# Fitting a minibinder to a strand edge and a helical face

This site on a JmjC domain protein from Teredinibacter turnerae posed two chemical problems at once. An exposed strand offered backbone hydrogen bonds amid charges of both signs, while a neighbouring helical face presented greasy, aromatic side chains. A 68-residue minibinder had to suit both. All structures and binding changes here were computed, and none was checked by experiment.

Target sequence: MSTAIELSDVFSPQPWGTIETRYDLNATLFNEYYLRRGIPVIVKNFLRNFDGVENWGFEYLQKKLSGMDLPLKRFMADGRIEVEHQAADEYIASLLLYEENRHLAGNTLEKPAYCHDIPLFCMAEHLIDDVRNIPAGFFPSWYQSAWWRYAQFFMSCTGSCTPLHFDTLLTHNLFFQVKGQKEFVLLPFSESKRCYRRDWRWFDVDPLDVDYNAYPEYQESSATRVIVEAGDLLFMPAGTLHHVVTREASISFNVDFHTKSSVLKSFAAMPMGMPAKNVFYNFLVFLGVFGQIPEKQLFRYYRSYLNYIS

Starting binder: RRRYRYRYVRSDPIIRRVLFSVMIIILALILSGGDGETLSLVFSLLDFILDFVNNYGDEYEYEEFEEE

At the start, the binder's strand 1 paired with target I81 and V83, and its two helices lay against the target's helical face. Each variant was made from the baseline, the best design up to that point. Below, positions up to 68 belong to the binder and higher numbers to the target.

## Helix 1 and the strand edge

Following R16->W and F20->N in helix 1, the complex was predicted to be less stable. R16 had hydrogen-bonded to the backbone of target M274, and F20 had rested against M270. The variant could not be placed reliably, so neither swap could be singled out.

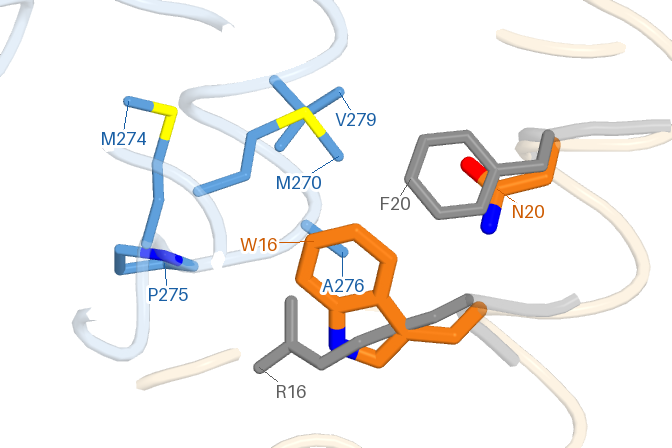
R16->W and F20->N near target M270, M274 and V279, with old side chains gray, new ones orange and target residues blue. These views use one predicted model apiece and draw its polar contacts as dashes; a bond that most other predictions lack is treated as absent in the text.

It seemed from the model that the M23->P variant bound much less strongly than the baseline. M23 had lain against target V279 and F283, and no dependable arrangement emerged without it. Proline lacks the backbone NH that a helix needs, so it probably distorted helix 1.

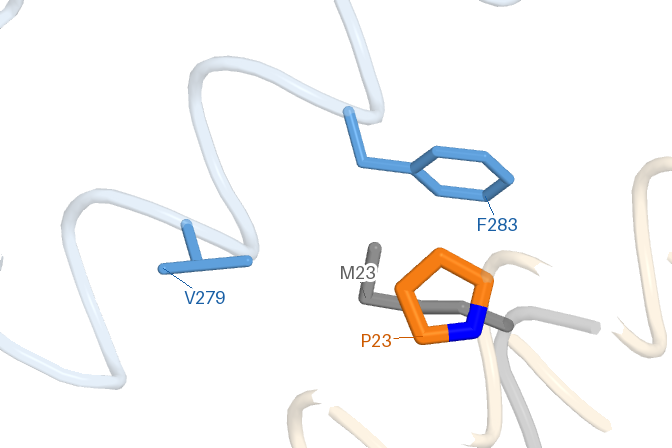
M23->P beside target V279 and F283.

Basically, R5->H in strand 1 pushed predicted binding upward. The arginine had formed a salt bridge with target E82 but also crowded the positive R80. Histidine touched both and hydrogen-bonded to R80, suggesting that relief from repulsion outweighed the lost bridge. Elsewhere, binder R10 and D58 gained backbone partners, while Y60 lost its bond to D199. This variant became the baseline.

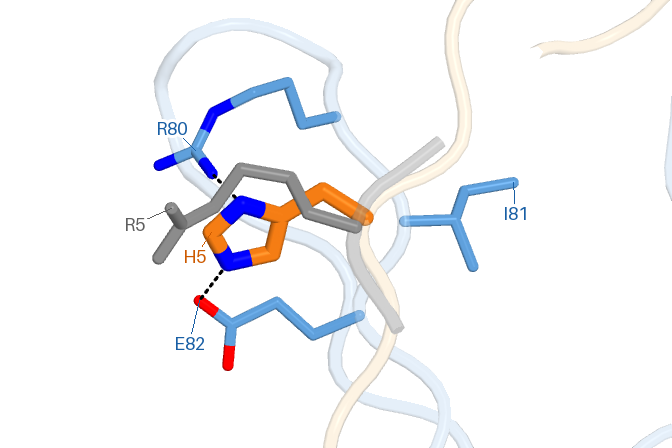
R5->H beside target R80, I81 and E82.

## Helix 2 and the aromatic patch

Following G34->Y, L50->P and N54->D, the modelled complex was far less stable. Loop residue G34 had made no lasting contact, and N54 had only grazed target K277, but L50 had nestled against F280 and Y301. With no trustworthy placement to inspect, the mid-helix proline was only a suspect.

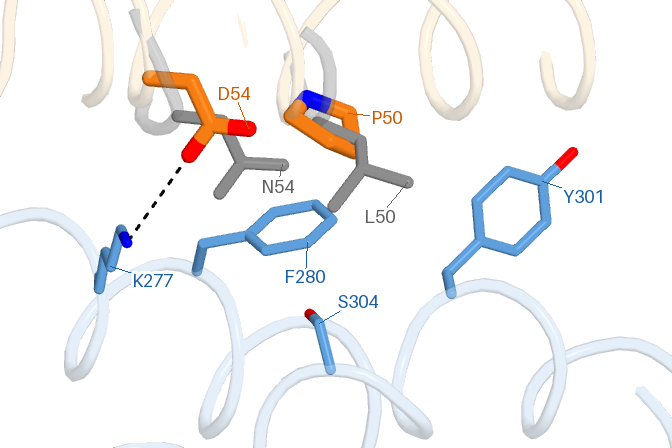
L50->P and N54->D near target K277, F280 and Y301.

The variant with L50->P alone appeared, by prediction, to bind less strongly than the baseline. The binder shifted to a different position, where P50 had no lasting partner. The swap was thus harmful by itself, probably because it both removed leucine from the aromatic patch and disrupted helix 2.

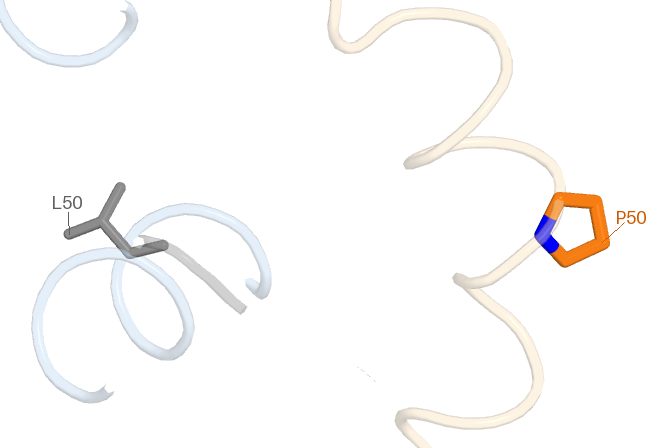
L50->P, with the old binder overlaid on the new pose and no target residue near enough to draw.

## Helix 1 and the loops

Together, R16->M and the loop swap D58->S pushed predicted binding upward. Methionine gave up arginine's bond to target M274 and settled against A276 and V279, nonpolar neighbours suited to its flexible, greasy chain. D58 had touched P275 and bonded to the A276 backbone, whereas serine only brushed K277. Binder E59 moved onto P275, while Y8 and R10 lost contacts. Both swaps were kept, their separate contributions unknown.

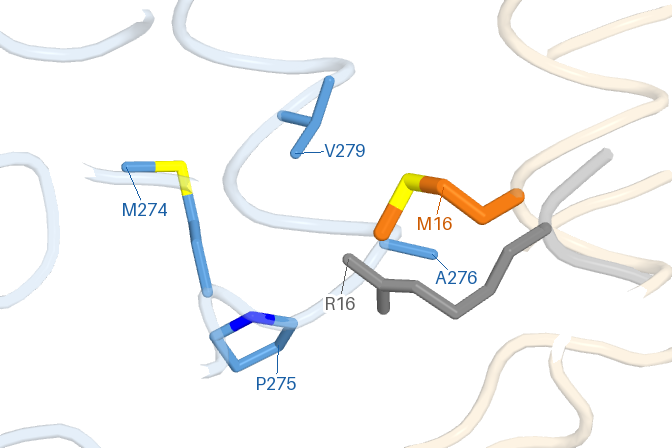
R16->M near target M274, A276 and V279.

Following S11->T and M23->Q, the computed complex was more stable. Loop residue S11 had lacked a regular partner, but threonine hydrogen-bonded to the backbone of target A276. Glutamine lost methionine's contact with V279 yet stayed against F283, and unlike proline it suits a helix. The new bond may have helped, although neither swap was tested alone. Both entered the baseline.

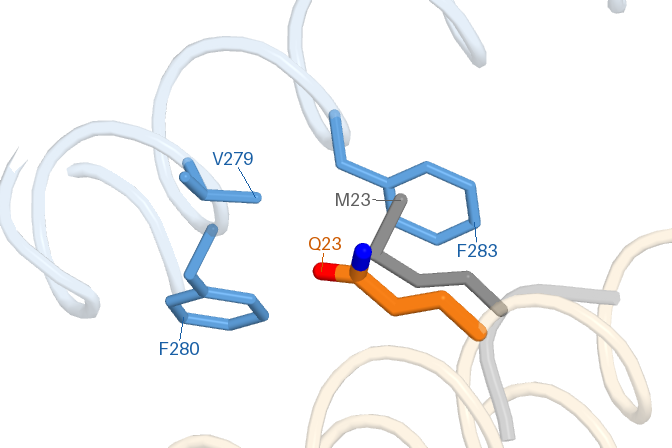
M23->Q beside target V279, F280 and F283.

## Strand 1 and helix 2

The variant combining H5->R, I49->L and L50->P seemed in the model to bind far less strongly. H5 had bonded to target R80 and E82, and both helix residues had covered F280. No reliable arrangement was found. Earlier comparisons had already disfavored R5 and P50, so this said little about L49.

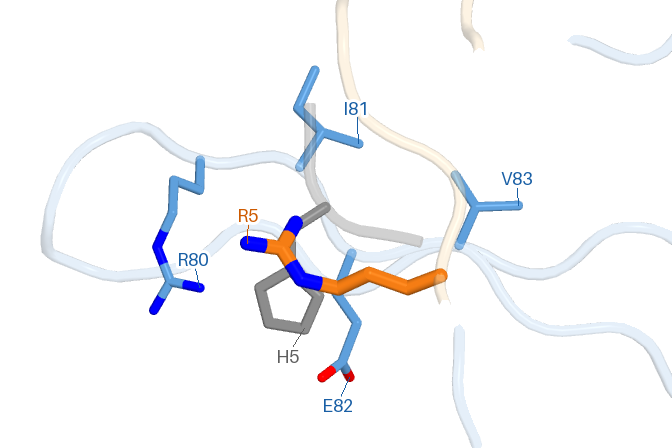
H5->R near target R80 and E82, with the variant overlaid on the earlier design's pose.

Basically, D47->E with L50->P pushed predicted binding sharply downward. D47 had formed a salt bridge with target R300 and a hydrogen bond with Y301. The binder relocated, and neither new residue held a contact. Glutamate kept the charge but added length, and any cost of that was entangled with the proline's.

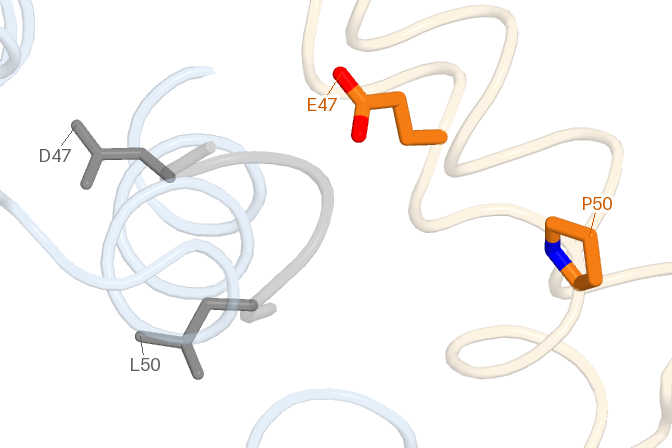
D47->E and L50->P, with the old binder overlaid on the new pose and no target residue near enough to draw.

Following Y8->P and D47->E, the complex was predicted to be much less stable. Y8, in strand 1, had leaned on target D199, while D47 had engaged R300 and Y301. The variant could not be positioned with confidence, leaving either swap a possible cause.

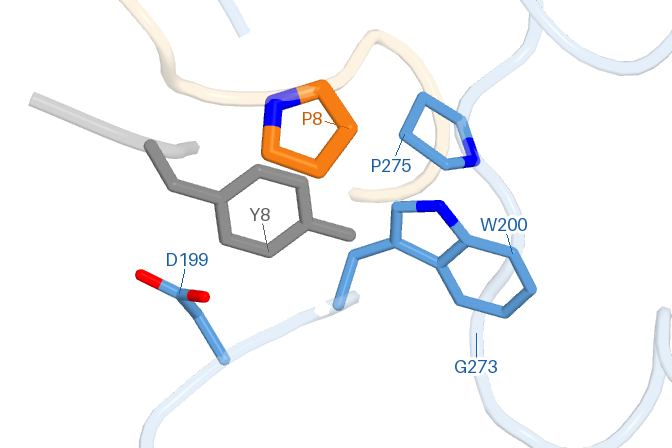
Y8->P near target D199 and W200, with the variant overlaid on the earlier design's pose.

It seemed from the prediction that the Y8->P, S32->E and I49->L variant bound more strongly than the baseline. P8 still touched target D199, L49 still covered F280, and position 32 in helix 1 remained without a partner. These contacts did not explain the gain, though binder R1 acquired a salt bridge with E84 and N54 a hydrogen bond with K277. All three swaps were carried forward. Proline was evidently tolerable at position 8, which cast suspicion on D47->E in the previous variant.

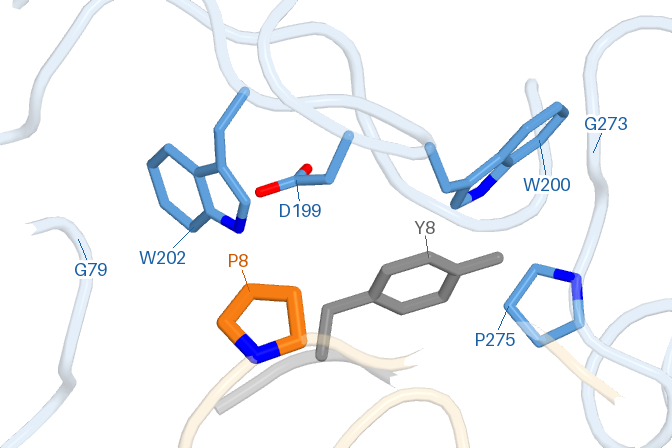
Y8->P near target D199, W200 and W202.

## Around the edges of the interface

Basically, I25->E in helix 1 moved predicted binding nowhere, and the baseline stood. Neither side chain made steady contact with the target, which probably explained why a new charge mattered so little.

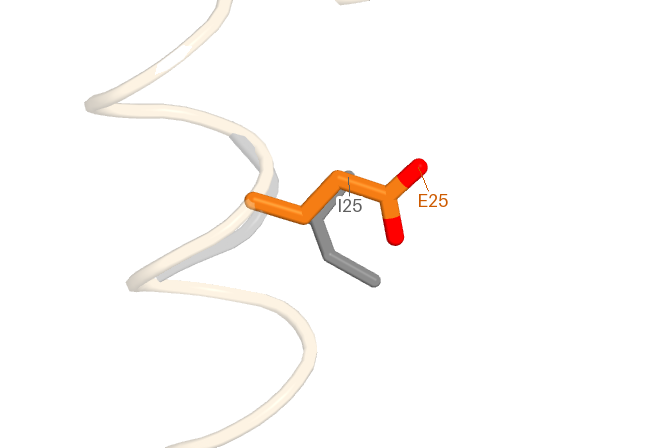
I25->E, with no target residue near enough to draw.

Following F43->E and V53->L in helix 2, the modelled complex was less stable. Glutamate kept the backbone hydrogen bond to target Y301 but lost phenylalanine's packing against Q297 and Y301. Leucine retained valine's contacts with K277 and F280 and added A276. Nearby, binder G57 lost its backbone bond to K277, and E59 exchanged T168 and R201 for other partners. Either the missing ring or a loop displaced by the larger leucine could have been responsible.

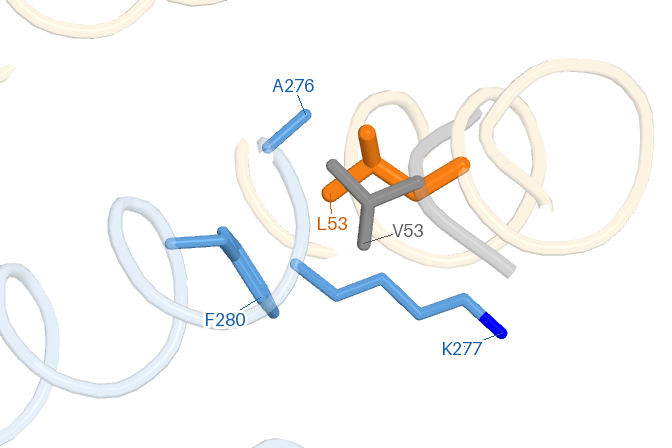
V53->L beside target A276, K277 and F280.

The R3->K and I30->L variant appeared in the model to bind about as strongly as the baseline, and was not kept. In strand 1, lysine preserved the salt bridge to target E82 and lost the one to E84, but also escaped the like charge of R74, perhaps an even trade. In helix 1, leucine skimmed L287 and I293 just as isoleucine had.

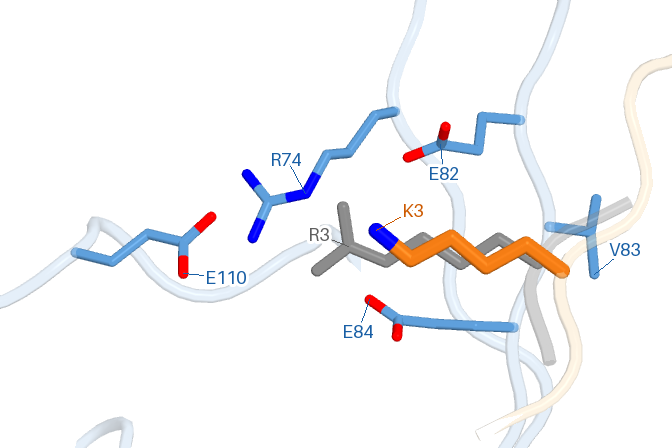
R3->K near target R74, E82 and E84.

Together, I30->V and E59->V pushed predicted binding downward. Position 30 remained marginal. Loop residue E59 had hydrogen-bonded to target T168 and Y308 and formed a salt bridge with R201, despite the nearby negative D199. Valine offered only packing, against P275, Y308 and S310, and binder T11 lost its bond to A276. The missing polar network was the likelier cause, though it was not isolated.

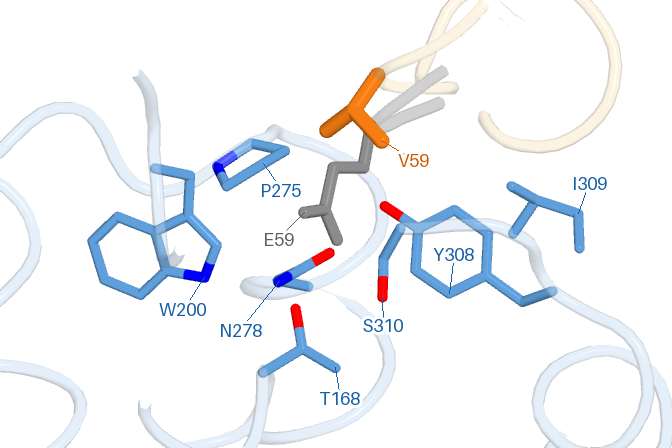
E59->V near target T168, P275 and Y308.

## What the target wants

The best design carried R5->H, Y8->P, S11->T, R16->M, M23->Q, S32->E, I49->L and D58->S. It was predicted to bind far better than the start, with a confidently modelled interface.

Final binder: RRRYHYRPVRTDPIIMRVLFSVQIIILALILEGGDGETLSLVFSLLDFLLDFVNNYGSEYEYEEFEEE

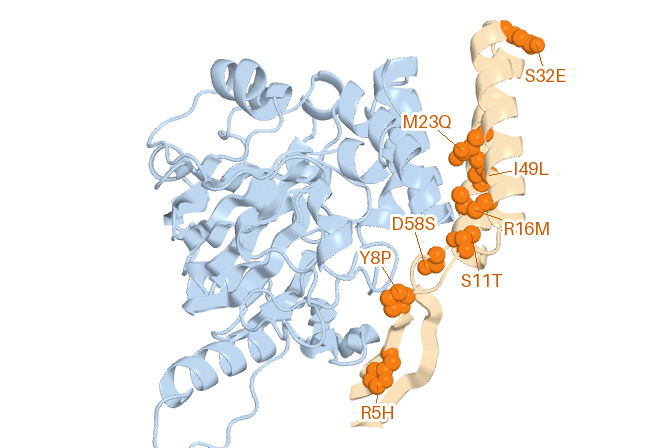
The final complex, with the target pale blue, the binder pale orange and side chains that differ from the start as orange spheres.

Along the strand edge, the predictions favored backbone pairing through binder Y4 and Y6, positive side chains at 1 and 3 facing target E82 and E84, and histidine over arginine at 5, beside R80.

On the helical face, they favored designs with nonpolar side chains at 16, 19, 43, 46, 49, 50 and 53, covering target A276, F280 and Y301, while glutamine could serve against F283. The favored polar anchors were T11 at the A276 backbone, D47 at R300 and Y301, and E59 at T168, R201 and Y308. Much of this rested on modelled contacts and combined swaps.

The predictions argued most clearly against proline at helix positions 23 and 50, and more tentatively against lengthening D47 or stripping away the F43 ring or the E59 carboxylate.